# Sequence changes in a two-helix minibinder against a Tr-type G domain

## The target and its site

The target was a Tr-type G domain-containing protein from Methanobacteriaceae; the sequence used may be a single domain of it. Domains of this family bind and hydrolyse GTP.

Target sequence: MDALKVVVFGALNAGKTTFVERLSGNELFLKGEYEDITTSFDFVQIEQGGFLIHLFASPGHRRFSFMWETLATGMDGAILLIDSTVGITPVDFELIKFIEGYDVPYVIAANKEDISRLDPEVIRAELNLSGDVPIFNTSALNDDDLASFMDNLINEITGKNK

The binder was a 68-residue minibinder.

Starting binder sequence: MKLKVINKDGKVLDKKEIKKEFAKIIGGLHKHFMKSDDEKLAKDINKLIDLSIELESTIIKIYERQNQ

A model of the two together, with the target as the first chain:
């Protein structure tokens, strides 16, 4: 089974840990190890689409920018998590520029859709994204959206490697 | 001759159990990475993470091949 390394970037409080937990389908509670050092806060392993996917939440704090570079080494794809309740921030522009330096596929997840919704085309225009960068509205409360999100991410990563 | 992965209790692990054990290792390494303020240590921990992912993938491929 082929493995993928995926890094979730986002500003502090964008919901990276919750988002990673939801992508796992609540595996953290079922494994009984969430109180330990393992996957409970910032890492999950997901088997989907014939791939063994390792998702890592990045630190949100800029003071440790060497950690972004270190974690991004060897990544197969990235997710930029945007807090829809706050909108686009200067950190989001910085993260876009950083991710684009790695020549890997990435997608935008506009998180907290259940609280506030941002139009994907407004996000695209504000961040000056190309038309081929996927943008999704996501919510911790909707499993179907998360499953569709993961399928699209896998297709971006595997399609670009062709 | 088949590859067998054995835990500390002598149990032969199946593919699901192997993936679970690697998730524990990788998650623990990432937790230490997130706490690190030493750039050299953080780089070494991330190298261990990347090697663990490759090792896990390789072991799973061997299991898939030998069980055909």
């Amino acid at each position: 089974m082929d493995a993928l390394k995926v890094v979730v970037f986002g500003a502090l409080n964008a919901g990276k840990t919750t988002f990673v937990e939801r992508l796992s389908g609540n595996e953290l509670f079922l494994k009984g190890e969430y109180e330990d050092i393992t996957t409970s806060f910032d890492f999950v392993q997901i088997e989907q689409g014939g791939f063994l996917i390792h998702l890592f939440a990045s630190p949100g704090h800029r003071r440790f920018s060497f950690m972004w570079e270190t974690l991004a080494t060897g990544m197969d794809g990235a997710i930029l998590l945007i807090d829809s309740t706050v909108g686009i921030t200067p950190v989001d522009f910085e993260l876009i520029k950083f991710i684009e330096g790695y020549d890997v596929p990435y997608v935008i997840a506009a998180n907290k859709e259940d609280i506030s919704r941002l139009d994907p085309e407004v996000i695209r225009a504000e961040l000056n994204l190309s038309g081929d960068v996927p943008i999704f509205n996501t919510s911790a409360l909707n499993d179907d959206d998360l499953a569709s999100f993961m399928d699209n991410l896998i297709n971006e990563i595997t399609g670009k490697n062709k | 001759m088949k590859l067998k992965v054995i835990n500390k209790d002598g149990k032969v692990l199946d593919k699901k159990e192997i993936k679970k054990e690697f998730a524990k290792i990788i998650g623990g390494l990432h937790k230490h990475f997130m706490k690190s303020d030493d750039e050299k240590l953080a780089k070494d921990i991330n190298k261990l993470i990347d090697l663990s992912i490759e090792l896990e993938s390789t072991i799973i491929k061997i299991y898939e091949r030998q069980n055909q």

The site combined a strand surface with a neighbouring helix. The strands offered K5, F43, Q45, L52, H54 and F56, a mixture of aromatic, aliphatic and polar side chains. The helix offered F66, M67, T70 and L71, and the chain start added M1 and D2. In the starting model the binder covered this surface with two helices joined by a short loop. On helix 1, I26 packed on target F43 and F56, while F33 packed on M67, T70 and L71. On helix 2, I49 and I53 packed on F56, N46 and D50 engaged K5, and K61 paired with D2.

All structures and binding outcomes described here were computed from predicted interfaces; none was measured. Whether any of these designs binds in reality is unknown. Each mutant was compared with the parent sequence, meaning the best design up to that point.

## The F56 surface and the chain start

The first mutant joined H30Y, on helix 1, with D38S, in the loop. After H30Y and D38S, the binder was predicted to bind tighter, and both edits entered the parent sequence. H30 had packed on target D42, F56 and L71, and its side chain had hydrogen-bonded to the backbone of A57. Y30 kept all of these contacts. D38 had no steady partner, and S38 only grazed F66. The larger aromatic ring of tyrosine may have suited F56 and L71 better, but the contact pattern barely changed and the two edits were not separated.

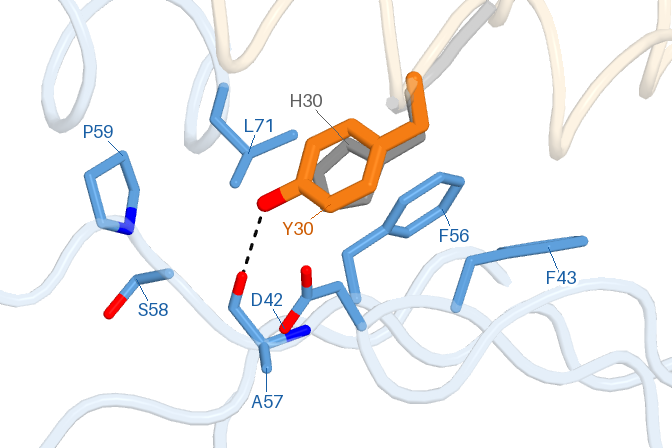
H30Y beside target residues D42, F56, A57 and L71, with the old side chain in gray, the new one in orange and the target in blue. In every panel, a dashed line is a polar contact in that particular model; a bond that most other predictions lack is treated as absent in the text.

The next mutant carried I53G and S57D, both on helix 2. In the event of I53G and S57D, affinity was predicted to decrease sharply, so the parent sequence stayed as it was. I53 had packed on target K5, H54 and F56, and the side chain of S57 had hydrogen-bonded to the backbone of M1. The model gave no reliable placement for either replacement. Glycine has no side chain to cover F56, which probably contributed; the share due to S57D could not be told.

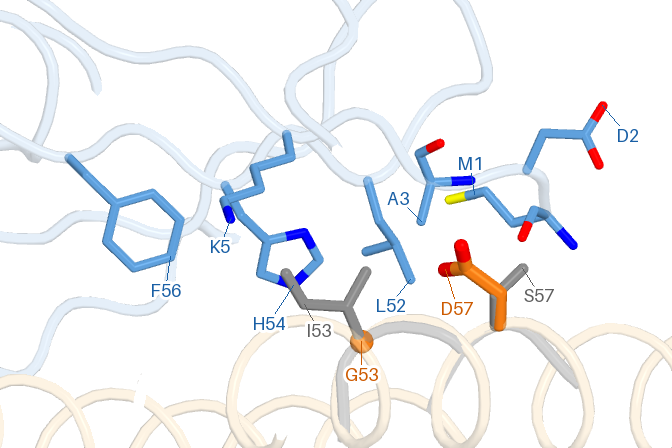
I53G and S57D laid onto the earlier design's pose, near target residues M1, K5, H54 and F56.

## Helix 1 beside Q45 and E47

K16Y and K24F were then introduced together on helix 1. Owing to K16Y and K24F, the complex was predicted to weaken severely, and neither edit was kept. Neither lysine had held a steady contact with the target, and the mutant's pose was too uncertain to read. The contacts therefore do not explain the result. They show only that a position without a visible partner was not automatically free to change.

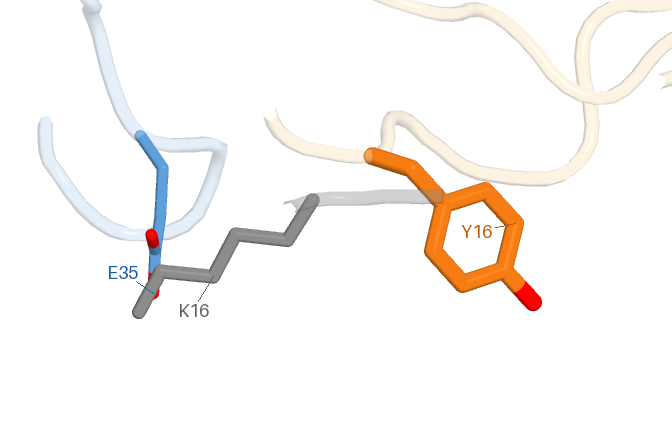
K16Y laid onto the earlier design's pose, near target residue E35.

K19A was tested alone, also on helix 1. Under the K19A variant, interaction with the target was predicted to be favoured, and the edit joined the parent sequence. K19 had made a salt bridge with target E47, packed on L52 and hydrogen-bonded to Q45 through its own backbone. A19 retained only the backbone hydrogen bond. By contacts alone this looked like a loss. One possible reason is that holding the long, flexible lysine in place cost more than its surface salt bridge returned.

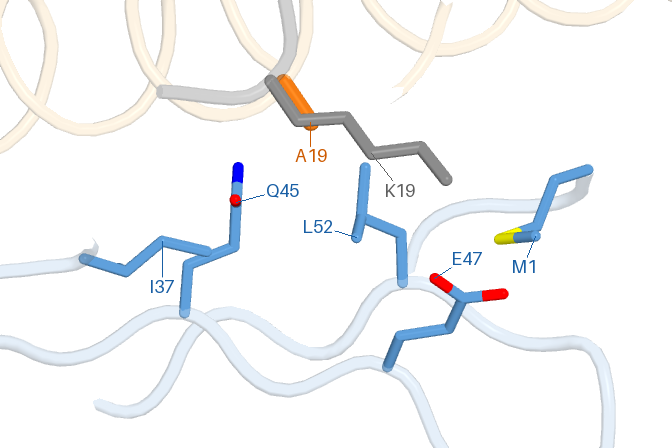
K19A beside target residues Q45, E47 and L52.

The same position was changed again, by A19N. This mutant, A19N, was annotated as probably a worse binder, and A19 was retained. The backbone hydrogen bond from A19 to target Q45 disappeared, and N19 merely brushed Q45, E47 and L52. Asparagine thus placed a polar group near L52 without gaining a firm partner, a plausible reason for the predicted loss.

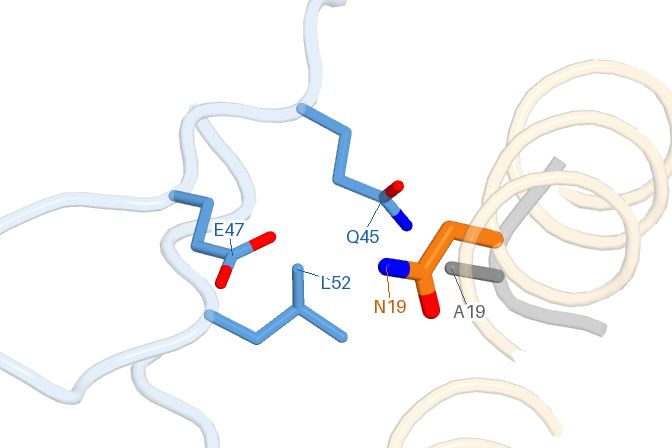
A19N beside target residues Q45, E47 and L52.

## The loop and both ends of helix 2

K31L and K35E came next, near the end of helix 1. After K31L and K35E, the binder was predicted to bind far more loosely, and the parent sequence was unchanged. Neither lysine had a steady target contact, and the new side chains could not be placed with confidence. K35E reversed a charge while K31L removed one, but nothing in the contacts showed which edit did the damage.

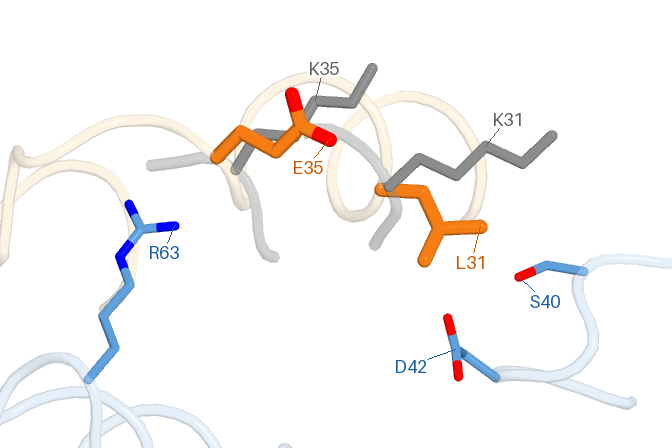
K31L and K35E laid onto the earlier design's pose, near target residues S40, D42 and R63.

E39I and E64A altered opposite ends of helix 2. In the event of E39I and E64A, affinity was predicted to decrease, and both edits were dropped. E39 had packed on target F66, and I39 did the same. E64 had hydrogen-bonded through its side chain to the backbone of M1, a contact A64 could not make. Binder residue A42 also lost its packing on F66, which may have contributed. The pair did not reveal which edit mattered more.

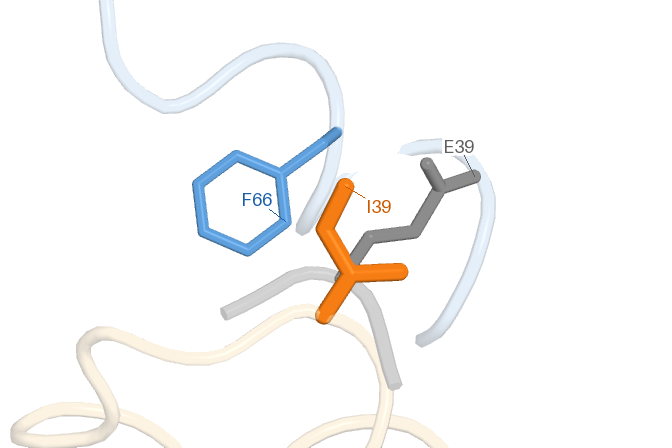
E39I beside target residue F66.

K35R was paired with E56I, at the end of helix 1 and on helix 2. Owing to K35R and E56I, the complex was predicted to weaken severely, and the parent sequence stood. K35 had no steady contact, and arginine preserved its positive charge. E56 had been busier: its side chain hydrogen-bonded to target Q45 and H54 and packed on L52. The mutant's pose was unreliable, but isoleucine has no polar group with which to replace those hydrogen bonds, a likely part of the loss.

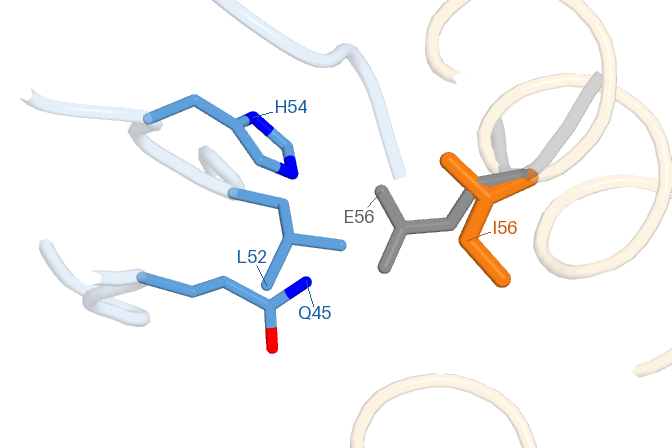
E56I laid onto the earlier design's pose, near target residues Q45, L52 and H54.

## The middle of helix 1

A19V and Y30L were combined on helix 1. Under the A19V and Y30L variant, interaction with the target was predicted to be strongly disfavoured, and neither edit was adopted. V19 packed on target L52 but lost the backbone hydrogen bond to Q45. Y30 had packed on D42, F56 and L71 and hydrogen-bonded to the backbone of A57; L30 touched only F41 and F56. Binder residue A23 also lost Q45. Leucine cannot hydrogen-bond through its side chain, so the A57 contact had no substitute, although the effects of the two edits remained mixed.

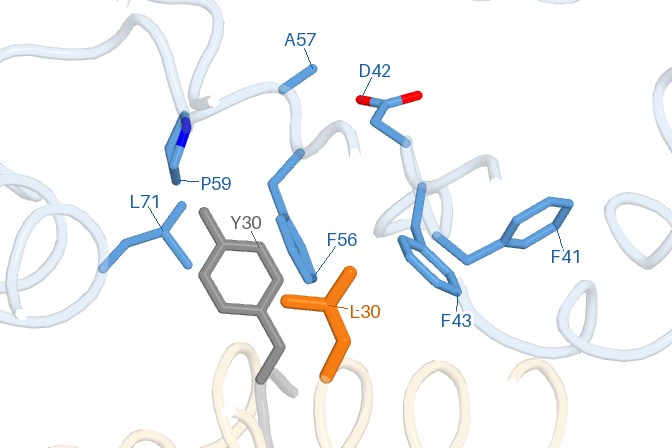
Y30L beside target residues F41, D42, F56, A57 and L71.

G27A, on helix 1, was tested with K43R, on helix 2. This mutant, G27A with K43R, was annotated as probably a neutral change, and the parent sequence was kept. G27 had only grazed target F43, whereas A27 packed on it. K43 and R43 both packed on T70. Both edits were modest in character, which fits the small predicted effect.

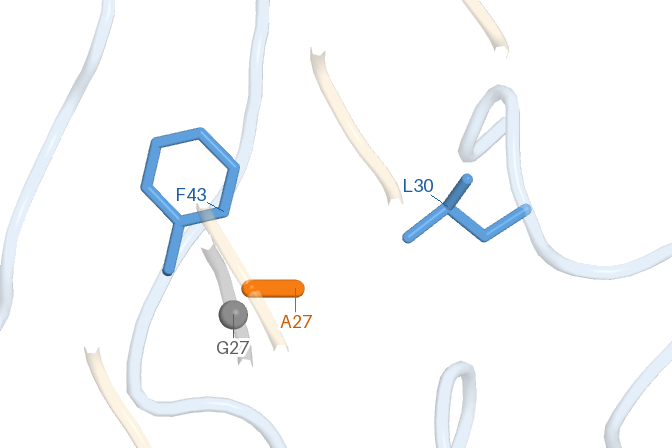
G27A beside target residues L30 and F43.

S36L, in the loop, was joined to S57F, on helix 2. After S36L and S57F, the binder was predicted to bind more loosely, and both edits were set aside. S36 had brushed target F64 and F66; L36 brushed only F64. S57 gave up its side-chain hydrogen bond to the M1 backbone, while F57 packed on M1 and D2. Binder residue K61 lost its packing on those same two residues, and A19 gained L52. The bulky phenylalanine may have crowded K61 out, but the contribution of S36L was not isolated.

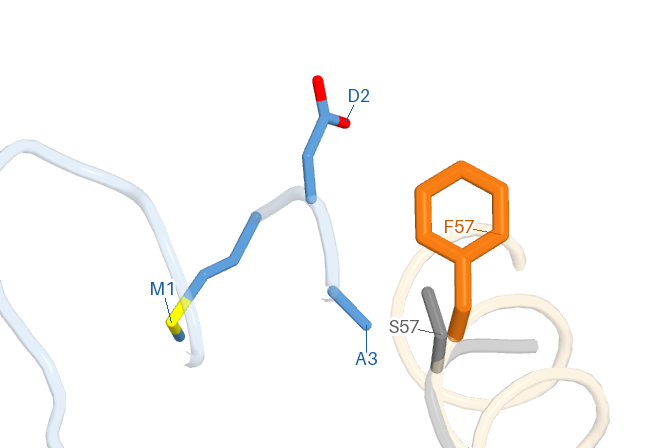
S57F beside target residues M1, D2 and A3.

G27Y and K35Y placed two tyrosines on helix 1. In the event of G27Y and K35Y, affinity was predicted to decrease sharply, and the parent sequence was retained. G27 had only touched F43 lightly and K35 had no steady partner. No trustworthy pose emerged, so the contacts gave no explanation and did not separate the two edits.

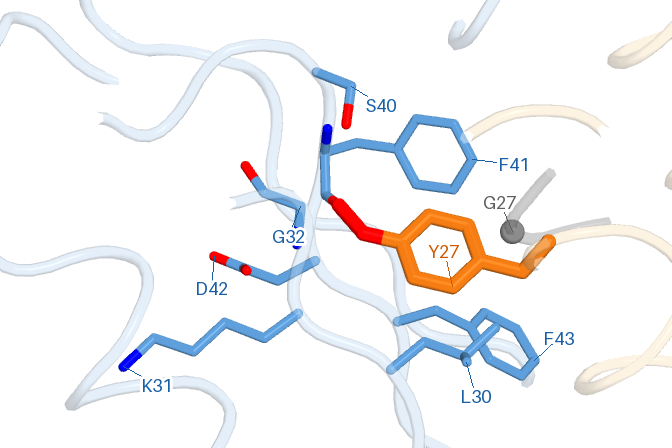
G27Y near target residues L30, S40, F41, D42 and F43.

## K5, the chain start and F43

D50F and E56V changed two acidic residues on helix 2. Owing to D50F and E56V, the complex was predicted to weaken severely, and both acids were kept. D50 had packed on target K5 and formed a salt bridge with it. E56 had hydrogen-bonded to Q45 and H54 and packed on L52. The new pose was not dependable, but nonpolar side chains could not replace these polar contacts, which probably contributed.

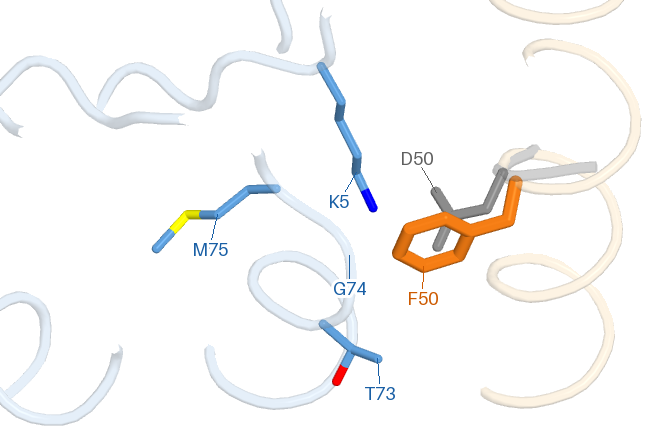
D50F laid onto the earlier design's pose, near target residues K5, T73 and G74.

K31V was examined alone on helix 1. Under the K31V variant, interaction with the target was predicted to be unaffected, and K31 was left in place. K31 had no steady contact, and V31 only skimmed target T39 and S40. The tiny change in contacts agrees with the outcome. It also suggests that a nonpolar residue was tolerable here, at least when K35 was intact.

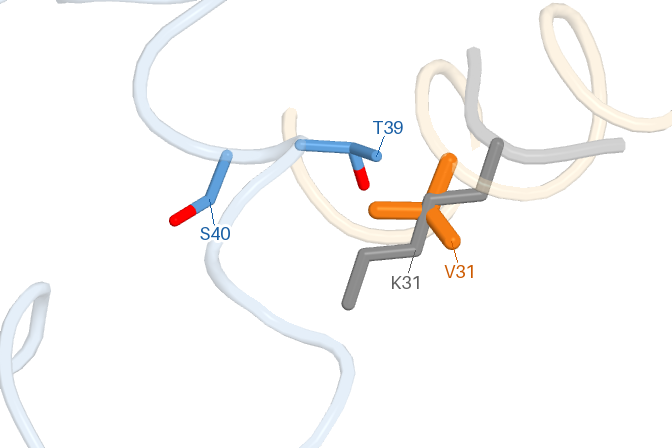
K31V beside target residues T39 and S40.

E64S was likewise a single edit, towards the end of helix 2. This mutant, E64S, was annotated as probably a neutral change, and E64 stayed. The side-chain hydrogen bond from E64 to the M1 backbone was lost. Meanwhile, binder A19 gained packing on target L52 and I53 gained A3. The E64 hydrogen bond was therefore probably either weak or offset by these gains.

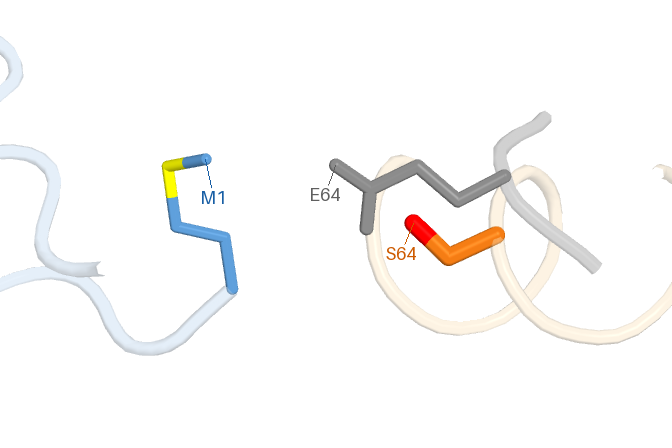
E64S beside target residue M1.

G27W, on helix 1, was combined with K61N, on helix 2. After G27W and K61N, the binder was predicted to bind about as before, and neither edit was carried forward. W27 packed on target Y34, I37, D42 and F43, far more than G27 had reached. K61 had packed on M1 and D2 and made a salt bridge with D2; N61 exchanged this for hydrogen bonds to D2 and the M1 backbone. Elsewhere, K24 gained a salt bridge with E33, A19 gained L52 and I53 gained A3. Losing the charge pair at D2 may have offset the new packing, but the pair left this open.

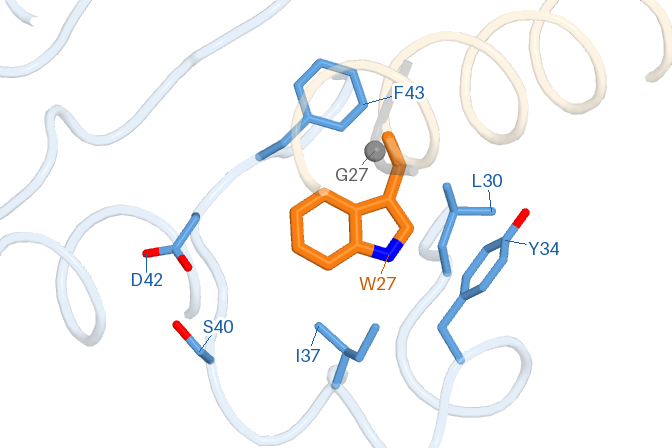
G27W beside target residues Y34, I37, D42 and F43.

## The loop, Q45 and K5 revisited

K35R and S38V fell on either side of the turn between the helices. In the event of K35R and S38V, affinity was predicted to decrease sharply, and the parent sequence did not change. K35 had no steady contact and S38 only grazed target F66. With no dependable pose for the mutant, the contacts could not account for so large an effect.

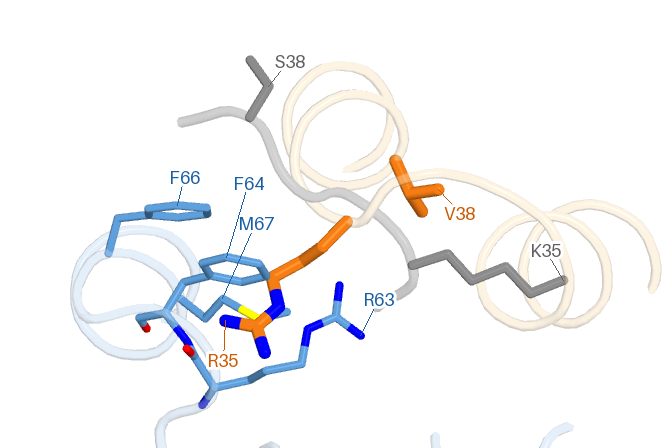
K35R and S38V laid onto the earlier design's pose, near target residues R63, F64, F66 and M67.

A23I, on helix 1, accompanied K61R, on helix 2. Owing to A23I and K61R, the complex was predicted to weaken severely, and both edits were rejected. A23 had packed on target Q45, while K61 had packed on M1 and D2 and paired with D2. Arginine kept the positive charge, so the larger isoleucine against Q45 is the likelier source of trouble. The pose was too uncertain to confirm this.

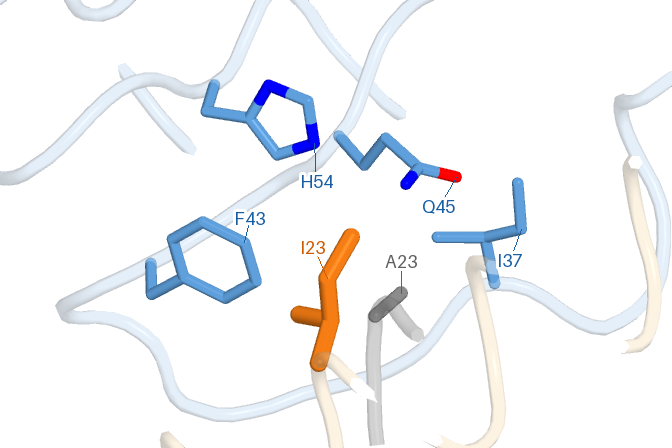
A23I laid onto the earlier design's pose, near target residues I37, F43, Q45 and H54.

H32A, on helix 1, was paired with D50N, on helix 2. Under the H32A and D50N variant, interaction with the target was predicted to be favoured, and both edits entered the parent sequence. Position 32 had no steady contact before or after. D50 had packed on and formed a salt bridge with K5; N50 instead hydrogen-bonded to K5 and, through its side chain, to the backbone of T73. The additional polar partner may have helped, but H32A was never tested separately.

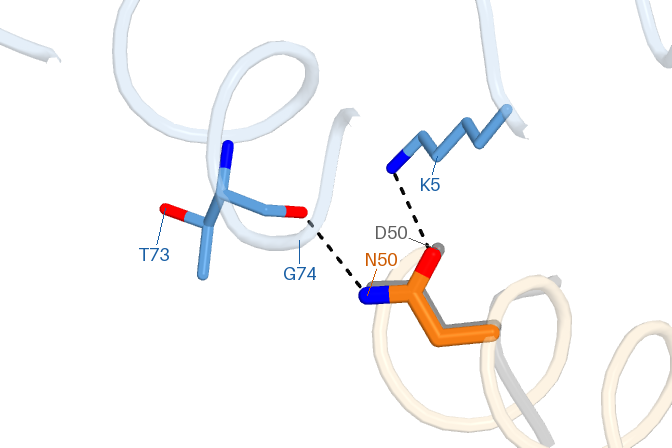
D50N beside target residues K5, T73 and G74.

## The final design

The best design carried H30Y, D38S, K19A, H32A and D50N, and was predicted to bind far better than the starting sequence.

Final binder sequence: MKLKVINKDGKVLDKKEIAKEFAKIIGGLYKAFMKSDSEKLAKDINKLINLSIELESTIIKIYERQNQ

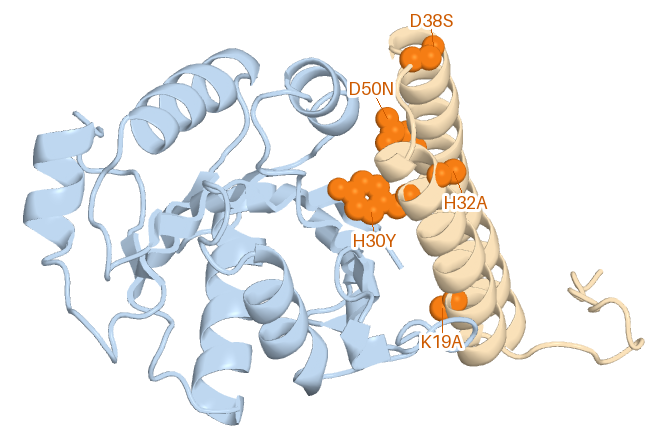
The whole final complex, with the target in pale blue, the binder in pale orange and the side chains that differ from the start as orange spheres.

## What this target wants from a binder

The predictions favoured a nonpolar core across both helices. I26, I49 and I53 covered target F56, and F33 covered M67, T70 and L71. Removing the side chain at 53 accompanied a large predicted loss, though S57D was present too. Position 30 favoured an aromatic residue that could also hydrogen-bond, as Y30 did with the A57 backbone; leucine fared badly there, alongside A19V.

Beside Q45, small residues were favoured. At position 19, alanine surpassed both lysine and asparagine in single edits, and valine appeared only in a poor pair. A23 was also best left small, with the caveat that isoleucine was tested only with K61R.

Polar residues suited the rest of helix 2. N50 and N46 served K5 and nearby backbone, and E56 served H54 while packing on L52. Nonpolar replacements at 50 and 56 appeared only in sharply weakened pairs. K61 matched the negative charge of D2, and S57 the backbone of M1, whereas E64 could become serine without a predicted penalty.

Two cautions remain. Every mutant with a changed K35 was predicted to be far worse, always with a second edit present, so keeping that lysine was the safer choice despite its lack of a visible partner. And added contact was no guarantee of gain: tryptophan at position 27 reached more of the target, yet with K61N it brought no predicted improvement.